User: What surface does this minibinder cover on its target, the UPF0237 protein HMPREF9430_00184 from Bacillota?

Target sequence: MRAVITVVGKDKPGILAYIATKCAEREINIVDVTQKVLQDLFTMIMIVEVPSNLENFRKVAYDLESAGDEQHLKVHVMHEDIFNSMHTI

Starting binder: SEERELMETLEEITIVVTREGKKGDKEAEEIMLEFARKNGKDERKKKERLKIFIAFLRGKISSSQLAELSIEELLAIAEAN

Here is the predicted structure of the unmutated complex.
Amino acid sequence: MRAVITVVGKDKPGILAYIATKCAEREINIVDVTQKVLQDLFTMIMIVEVPSNLENFRKVAYDLESAGDEQHLKVHVMHEDIFNSMHTI
Amino acid sequence: SEERELMETLEEITIVVTREGKKGDKEAEEIMLEFARKNGKDERKKKERLKIFIAFLRGKISSSQLAELSIEELLAIAEAN
């Protein structure tokens, strides 16, 4: 299933690499990424594919959000249904 | 693509809301409405989705709630407090 990951925090080297590594550790495939830095604020939106089911989605969301907290990054994981509802109507 | 355009729109909104806090909500709405008009989408529904997205970014809505709750339930949370 697909998910959308948002990452925001103070810009520093290695944010993309850190998040991508955490995704790879959980067999999450990165489909698309956009990122921008404005006045020291780093922002990234990722579309990813998460293996299998809703239980795994909850674990992945918790794990990635916790990994973000360790680096002082706010990471949010959004199921694709909400993202899809933003562009279909 | 429209999907990519929405990603970029959410990126801009995230920047504005994070930088300005609640003062950025009006600008965030203008960004979302521009996306809706450009792509022929329902502006009222996009405003509703924006409220949910902002509440999500601010931690009022969890990732689990976003995946499991109805749009009506999510709006109720977003509009509370």

Advisor: It covers a largely hydrophobic face of the target's strands, along with neighboring helices and the C-terminal tail. Binder helix 1 lies across target T34, K36, T43, I45 and F83, while helices 3 and 4 reach target M78, I82 and M86. All structures and binding effects described here are computed, not measured.

User: With the starting binder as the parent sequence, what does L6->V/K41->T/L66->R do?

Advisor: Predicted affinity decreases sharply, and no reliable pose emerges. Binder L6 originally rests on target F83, M86 and H87, K41 hydrogen bonds to the target H87 backbone, and L66 covers target M78 and I82. A charge on that last, greasy patch may be costly, though the mutations aren't separated.

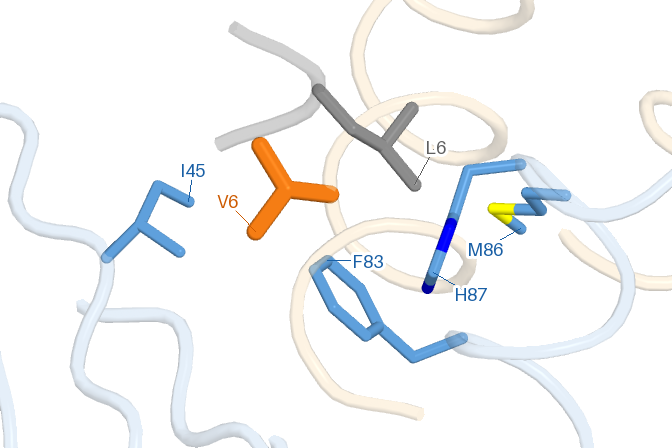
L6->V is laid onto the parent pose near target F83, M86 and H87, with the old side chain gray, the new one orange and target residues blue. Only one of the repeated predictions is pictured each time, with dashes for its possible hydrogen bonds; some don't hold up in repeat predictions, and the text doesn't count them.

User: What about T14->A/R19->E/I71->E?

Advisor: This design scores far below the parent sequence and cannot be placed with confidence. Binder T14 sits against target V8 and T43, where alanine would fill less space. Binder R19 and I71 only graze the target, so their contacts explain little.

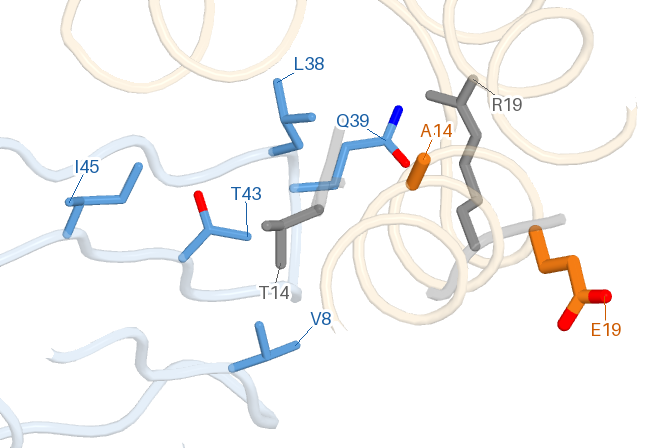
T14->A/R19->E is shown with target V8, L38, Q39 and T43.

User: And E8->K/I15->L?

Advisor: The modelled interface improves greatly, making this the parent sequence. Binder L15 keeps isoleucine's contacts with target K36 and T43 and adds L38 and L41, while binder M7 gains target M46. Position 8 just brushes target T34 either way. Wider hydrophobic packing may help, but so may the charge reversal.

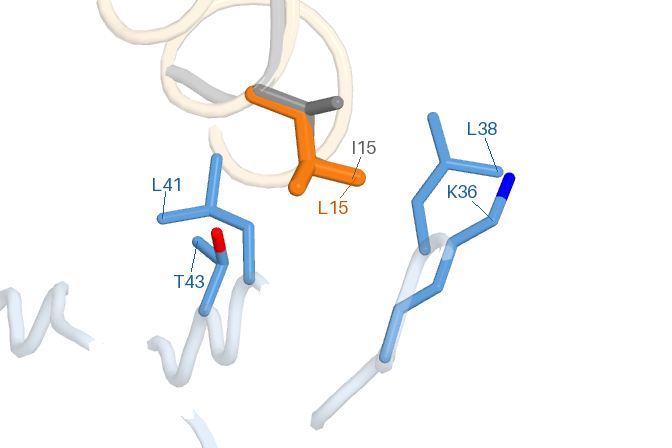
I15->L is shown among target K36, L38, L41 and T43.

User: How does R4->T/R49->V fare?

Advisor: It is computed to be strongly unfavorable, and the binder sits differently. Binder position 4 loses its salt bridge to target D32, and position 49 loses its hydrogen bond to target S85 and its contact with M86. The short replacements probably cannot span those gaps.

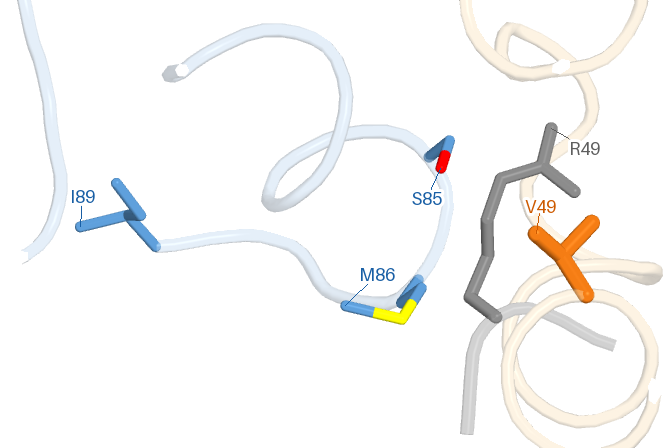
R49->V appears beside target S85, M86 and I89.

User: What happens with R4->Q/K41->P/K46->R?

Advisor: These mutations are predicted to destabilize the complex severely, leaving its geometry uncertain. Glutamine cannot form a salt bridge with target D32. Binder K41 and K46 both hydrogen bond to backbone near the target's C-terminus, an arrangement that proline or a bulkier arginine might disturb.

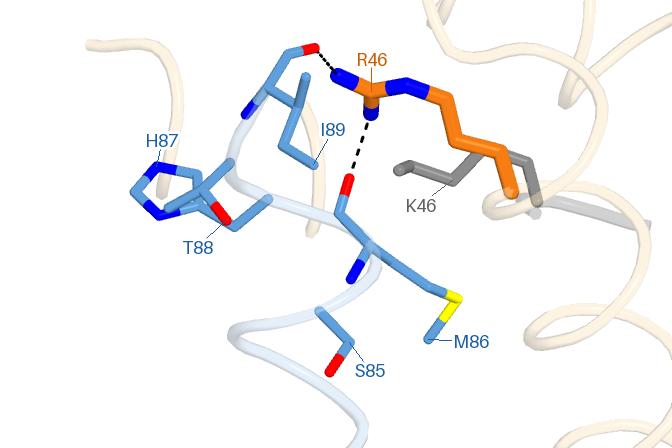
K46->R is shown with target S85 through I89.

User: What does K23->E do alone?

Advisor: Predicted affinity increases, and the mutation joins the parent sequence. Neither residue keeps a lasting contact with the target from this spot in helix 2, and binder L74 loses its contact with target I82. The contacts don't explain the gain.

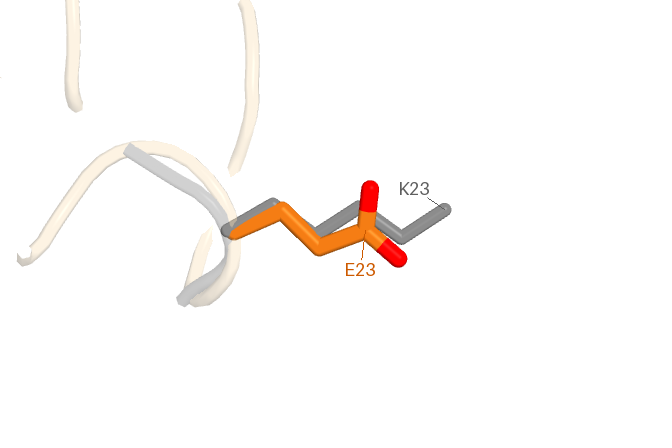
K23->E is shown with no target residue close enough to draw.

User: How about L15->I/S64->A?

Advisor: The design scores far below the parent sequence, with no dependable pose. Binder L15 lies against target K36, L41 and T43, while S64 only skims target R58. The starting binder has a pose with I15, which casts suspicion on S64->A or the combination without isolating either.

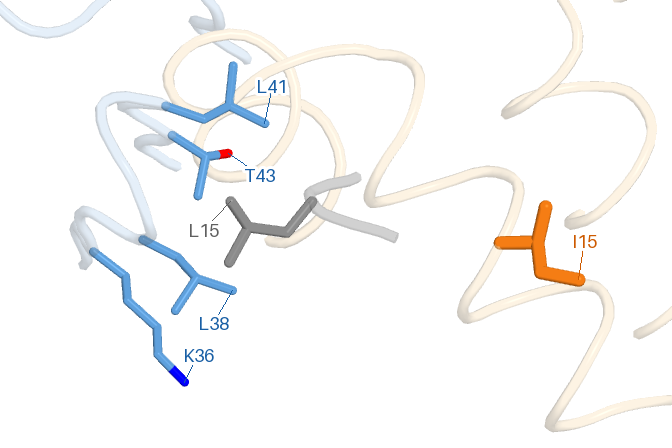
L15->I is overlaid on the parent pose near target K36, L38, L41 and T43.

User: And K8->T/L15->W?

Advisor: The modelled interface deteriorates markedly. Tryptophan keeps leucine's partners and adds target L38, but binder E11 loses hydrogen bonds to target T34 and Q35, and binder T14 leaves target V8. Position 8 remains marginal. The large ring may make room for itself at the expense of its helix 1 neighbors.

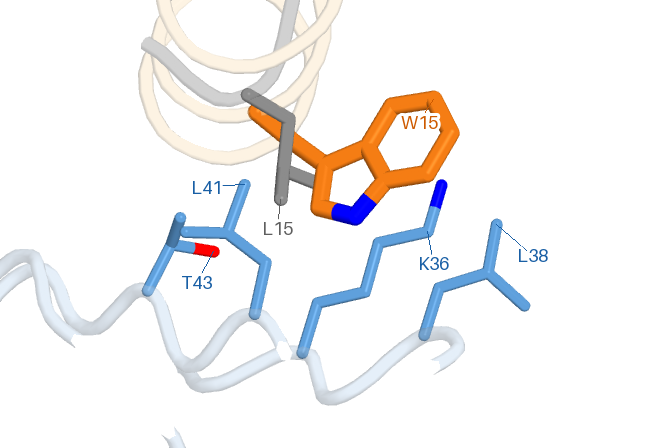
L15->W is shown among target K36, L38, L41 and T43.

User: What comes of T18->Y?

Advisor: Predicted affinity decreases steeply. Tyrosine retains target V8 and L41 and reaches target K74, yet binder L15 loses target K36, and binder K41 loses its packing against target H87 and I89. The extra bulk seems to shift the binder, disturbing even distant contacts.

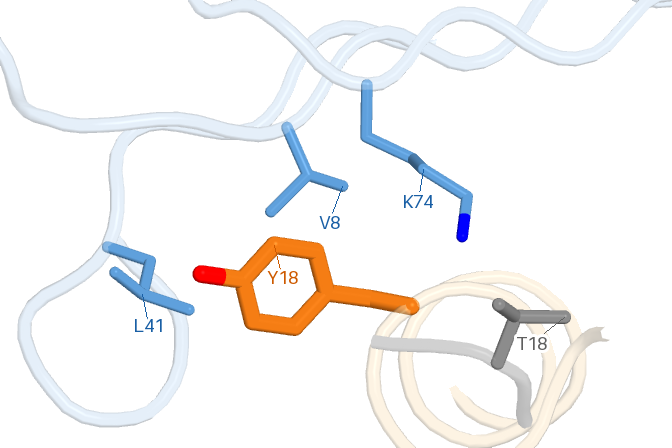
T18->Y is shown near target V8, L41 and K74, with the old binder laid onto the new pose.

User: What about F56->H/L57->P?

Advisor: The pair is computed to be highly unfavorable, and no trustworthy placement results. Binder F56 covers target H76, V77 and M78, and both mutated positions use their backbones to hydrogen bond with target H76. Histidine is more polar than phenylalanine, and proline could distort this end of helix 3.

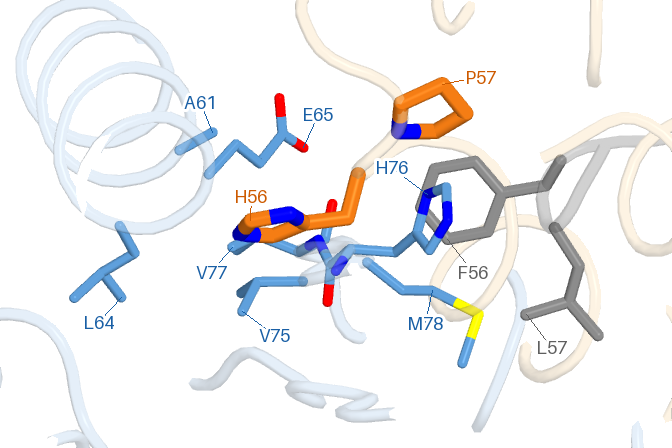
F56->H/L57->P is laid onto the parent pose by target H76, V77 and M78.

User: How does E11->P/F35->L/F53->L compare?

Advisor: It scores far below the parent sequence, and its pose is unresolved. Binder E11 hydrogen bonds to target T34 and the backbone of Q35 and K36; proline would remove those bonds and could kink helix 1. The leucines also replace rings, binder F35 against target H87 and binder F53 against target T6, M78 and M86.

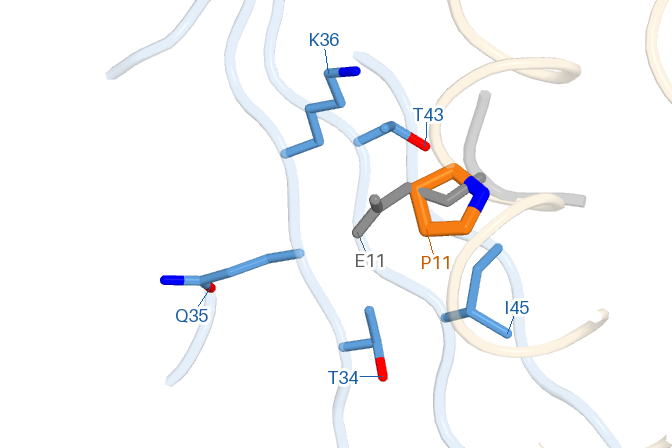
E11->P appears with target T34, Q35, K36 and T43.

User: And K46->M by itself?

Advisor: Predicted affinity is essentially unchanged, so the parent sequence stays. Lysine's hydrogen bonds to the backbone of target S85, M86 and I89 give way to methionine packing against target M86 and I89. Nonpolar contact, with small shifts elsewhere, may offset the lost bonds.

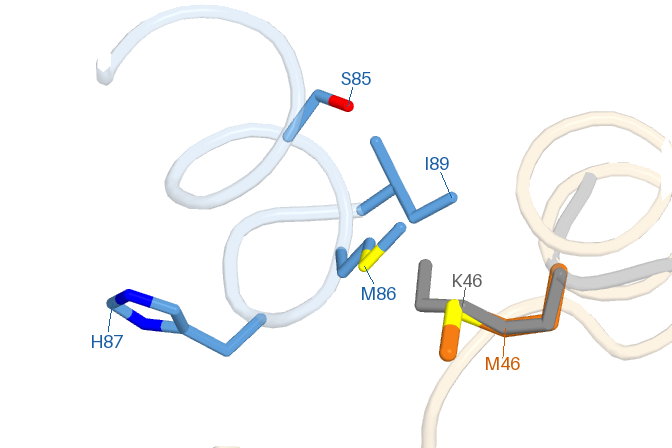
K46->M is shown beside target S85, M86, H87 and I89.

User: What does E11->R/L15->I/K46->M give?

Advisor: It scores above the parent sequence and replaces it. Binder R11 keeps the hydrogen bond to target T34 and adds packing against I45, although it loses the backbone bonds and lies near the like charge of target K36. Binder I15 gives up target L41, and binder M46 rests on target M86 and I89. Since K46->M alone is neutral, arginine's long side chain is a plausible contributor, but no design isolates it.

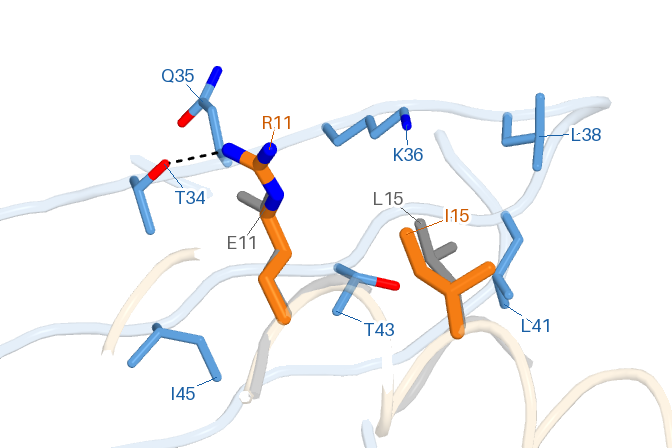
E11->R/L15->I is shown with target T34, K36, L41, T43 and I45.

User: What about L6->F/F56->R?

Advisor: This is predicted to destabilize the complex greatly, with no clear pose. Phenylalanine may crowd binder L6's site on target F83, M86 and H87, while arginine puts a charge where binder F56 meets target H76, V77 and M78. Either could be responsible.

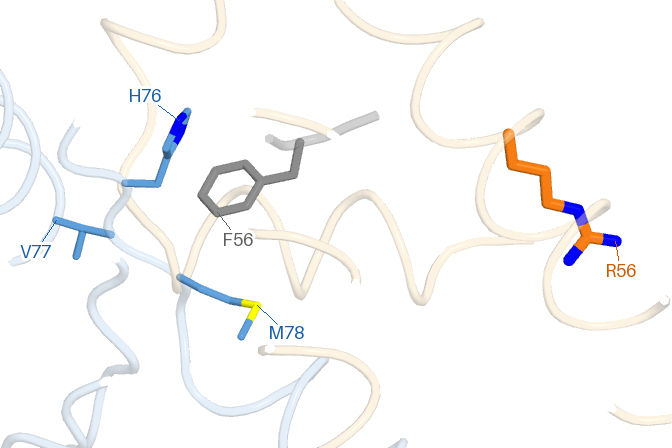
F56->R is overlaid on the parent pose beside target H76, V77 and M78.

User: And E2->D?

Advisor: The design scores about level with the parent sequence and isn't kept. Binder E2 leans on target H87, which the shorter aspartate hardly reaches, suggesting that this contact matters little.

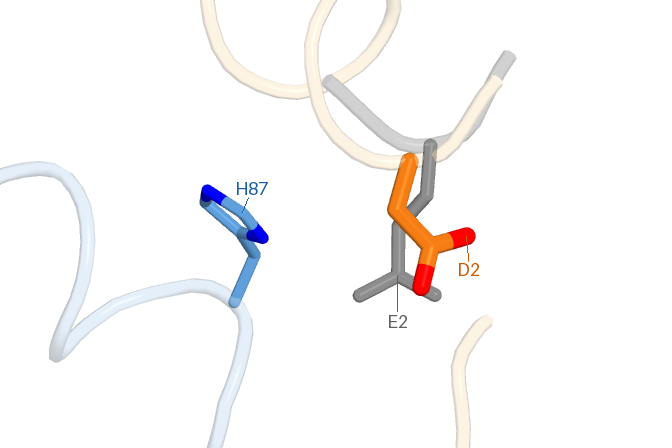
E2->D appears next to target H87.

User: How does T18->P/F35->V do?

Advisor: Predicted affinity decreases heavily, and the binder has no convincing placement. Binder T18 sits on target V8 and L41, and proline there probably disrupts helix 1. Binder F35 now scarcely meets target M86 and H87, so any cost of valine may lie within the binder's own fold.

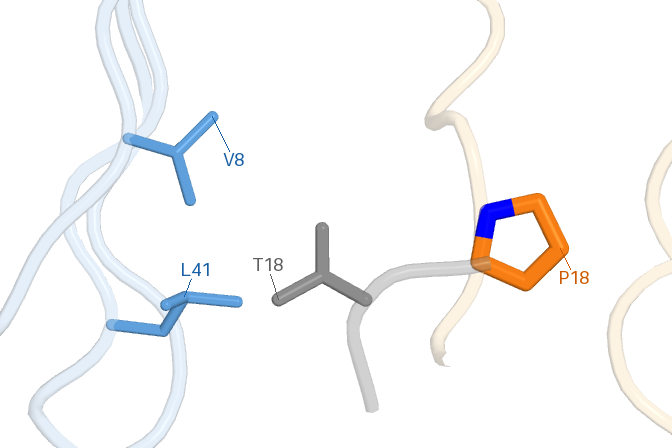
T18->P is laid onto the parent pose near target V8 and L41.

User: What happens with F56->K/L57->M/S64->G?

Advisor: The combination is computed to be very unfavorable, and its pose is uncertain. Lysine removes the ring covering target H76, V77 and M78. Methionine could in principle keep binder L57's backbone bond to target H76, while glycine may loosen helix 4. Their separate effects are unknown.

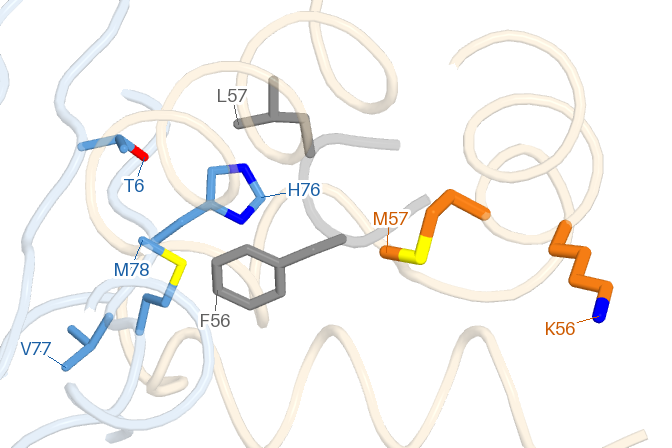
F56->K/L57->M is overlaid on the parent pose with target T6, H76, V77 and M78.

User: And E3->W/R19->Y/K45->W?

Advisor: The modelled interface deteriorates substantially. Binder Y19 adds a hydrogen bond to the target L38 backbone, but W3 forfeits the salt bridge to target R2. Binder position 45 moves from target I89 to F83 and M86, while binder L6 loses target M86 and H87. The new rings may displace better-fitting contacts.

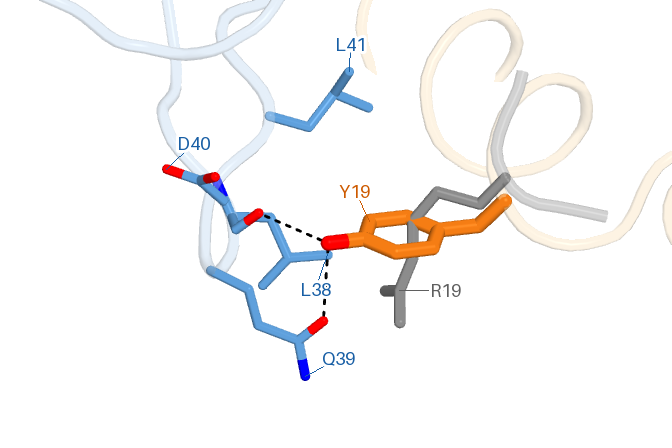
R19->Y is shown with target L38, Q39, D40 and L41.

User: What does M46->L do?

Advisor: It is computed to be roughly neutral, and the parent sequence keeps methionine. Leucine holds on to target M86 but not I89, so that second contact appears dispensable here.

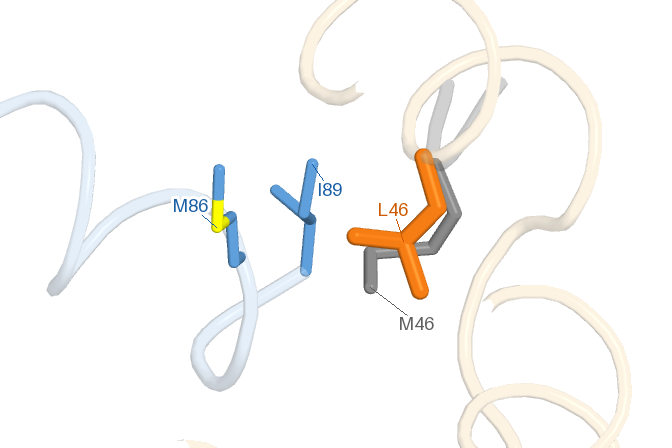
M46->L appears beside target M86 and I89.

User: Which design is best overall?

Advisor: The one from E11->R/L15->I/K46->M, which scores far above the start and has a confidently predicted interface. Its net mutations are E8->K/E11->R/K23->E/K46->M, with position 15 back at isoleucine.

Final binder: SEERELMKTLREITIVVTREGKEGDKEAEEIMLEFARKNGKDERKMKERLKIFIAFLRGKISSSQLAELSIEELLAIAEAN

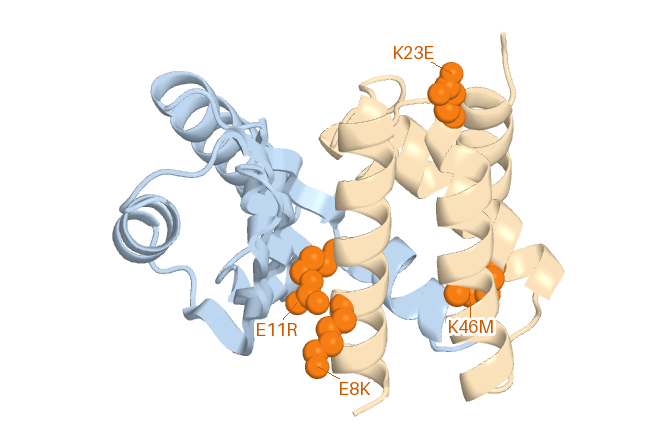
The whole final complex shows the target in pale blue and the binder in pale orange, with side chains that differ from the start as orange spheres.

User: What does this target want from a binder?

Advisor: The predictions favor a hydrophobic center. Binder L6, M7 and L10 together cover target I45, I47, F83 and M86, while the rings of binder F53 and F56, with L66, surround target M78. Every design replacing F56 with a polar or charged residue scores far lower, although each carries other mutations.

Along the target's strands, they favor a long side chain at binder position 11 that can hydrogen bond to target T34, isoleucine or leucine at 15, and compact threonine over tyrosine at 18. At the rim, the best design retains salt bridges from binder E3, R4 and E68 to target R2, D32 and R58 respectively, plus binder R49's hydrogen bond to target S85. Binder position 46 accepts lysine, methionine or leucine, position 2 accepts either acid, and glutamate is preferred to lysine at 23 for reasons the contacts don't reveal.

The predictions argue against prolines in the contacting helices, charges on the hydrophobic center, shortening binder R4 and R49 together, and adding large rings along helix 1, where new contacts can come with the loss of existing ones.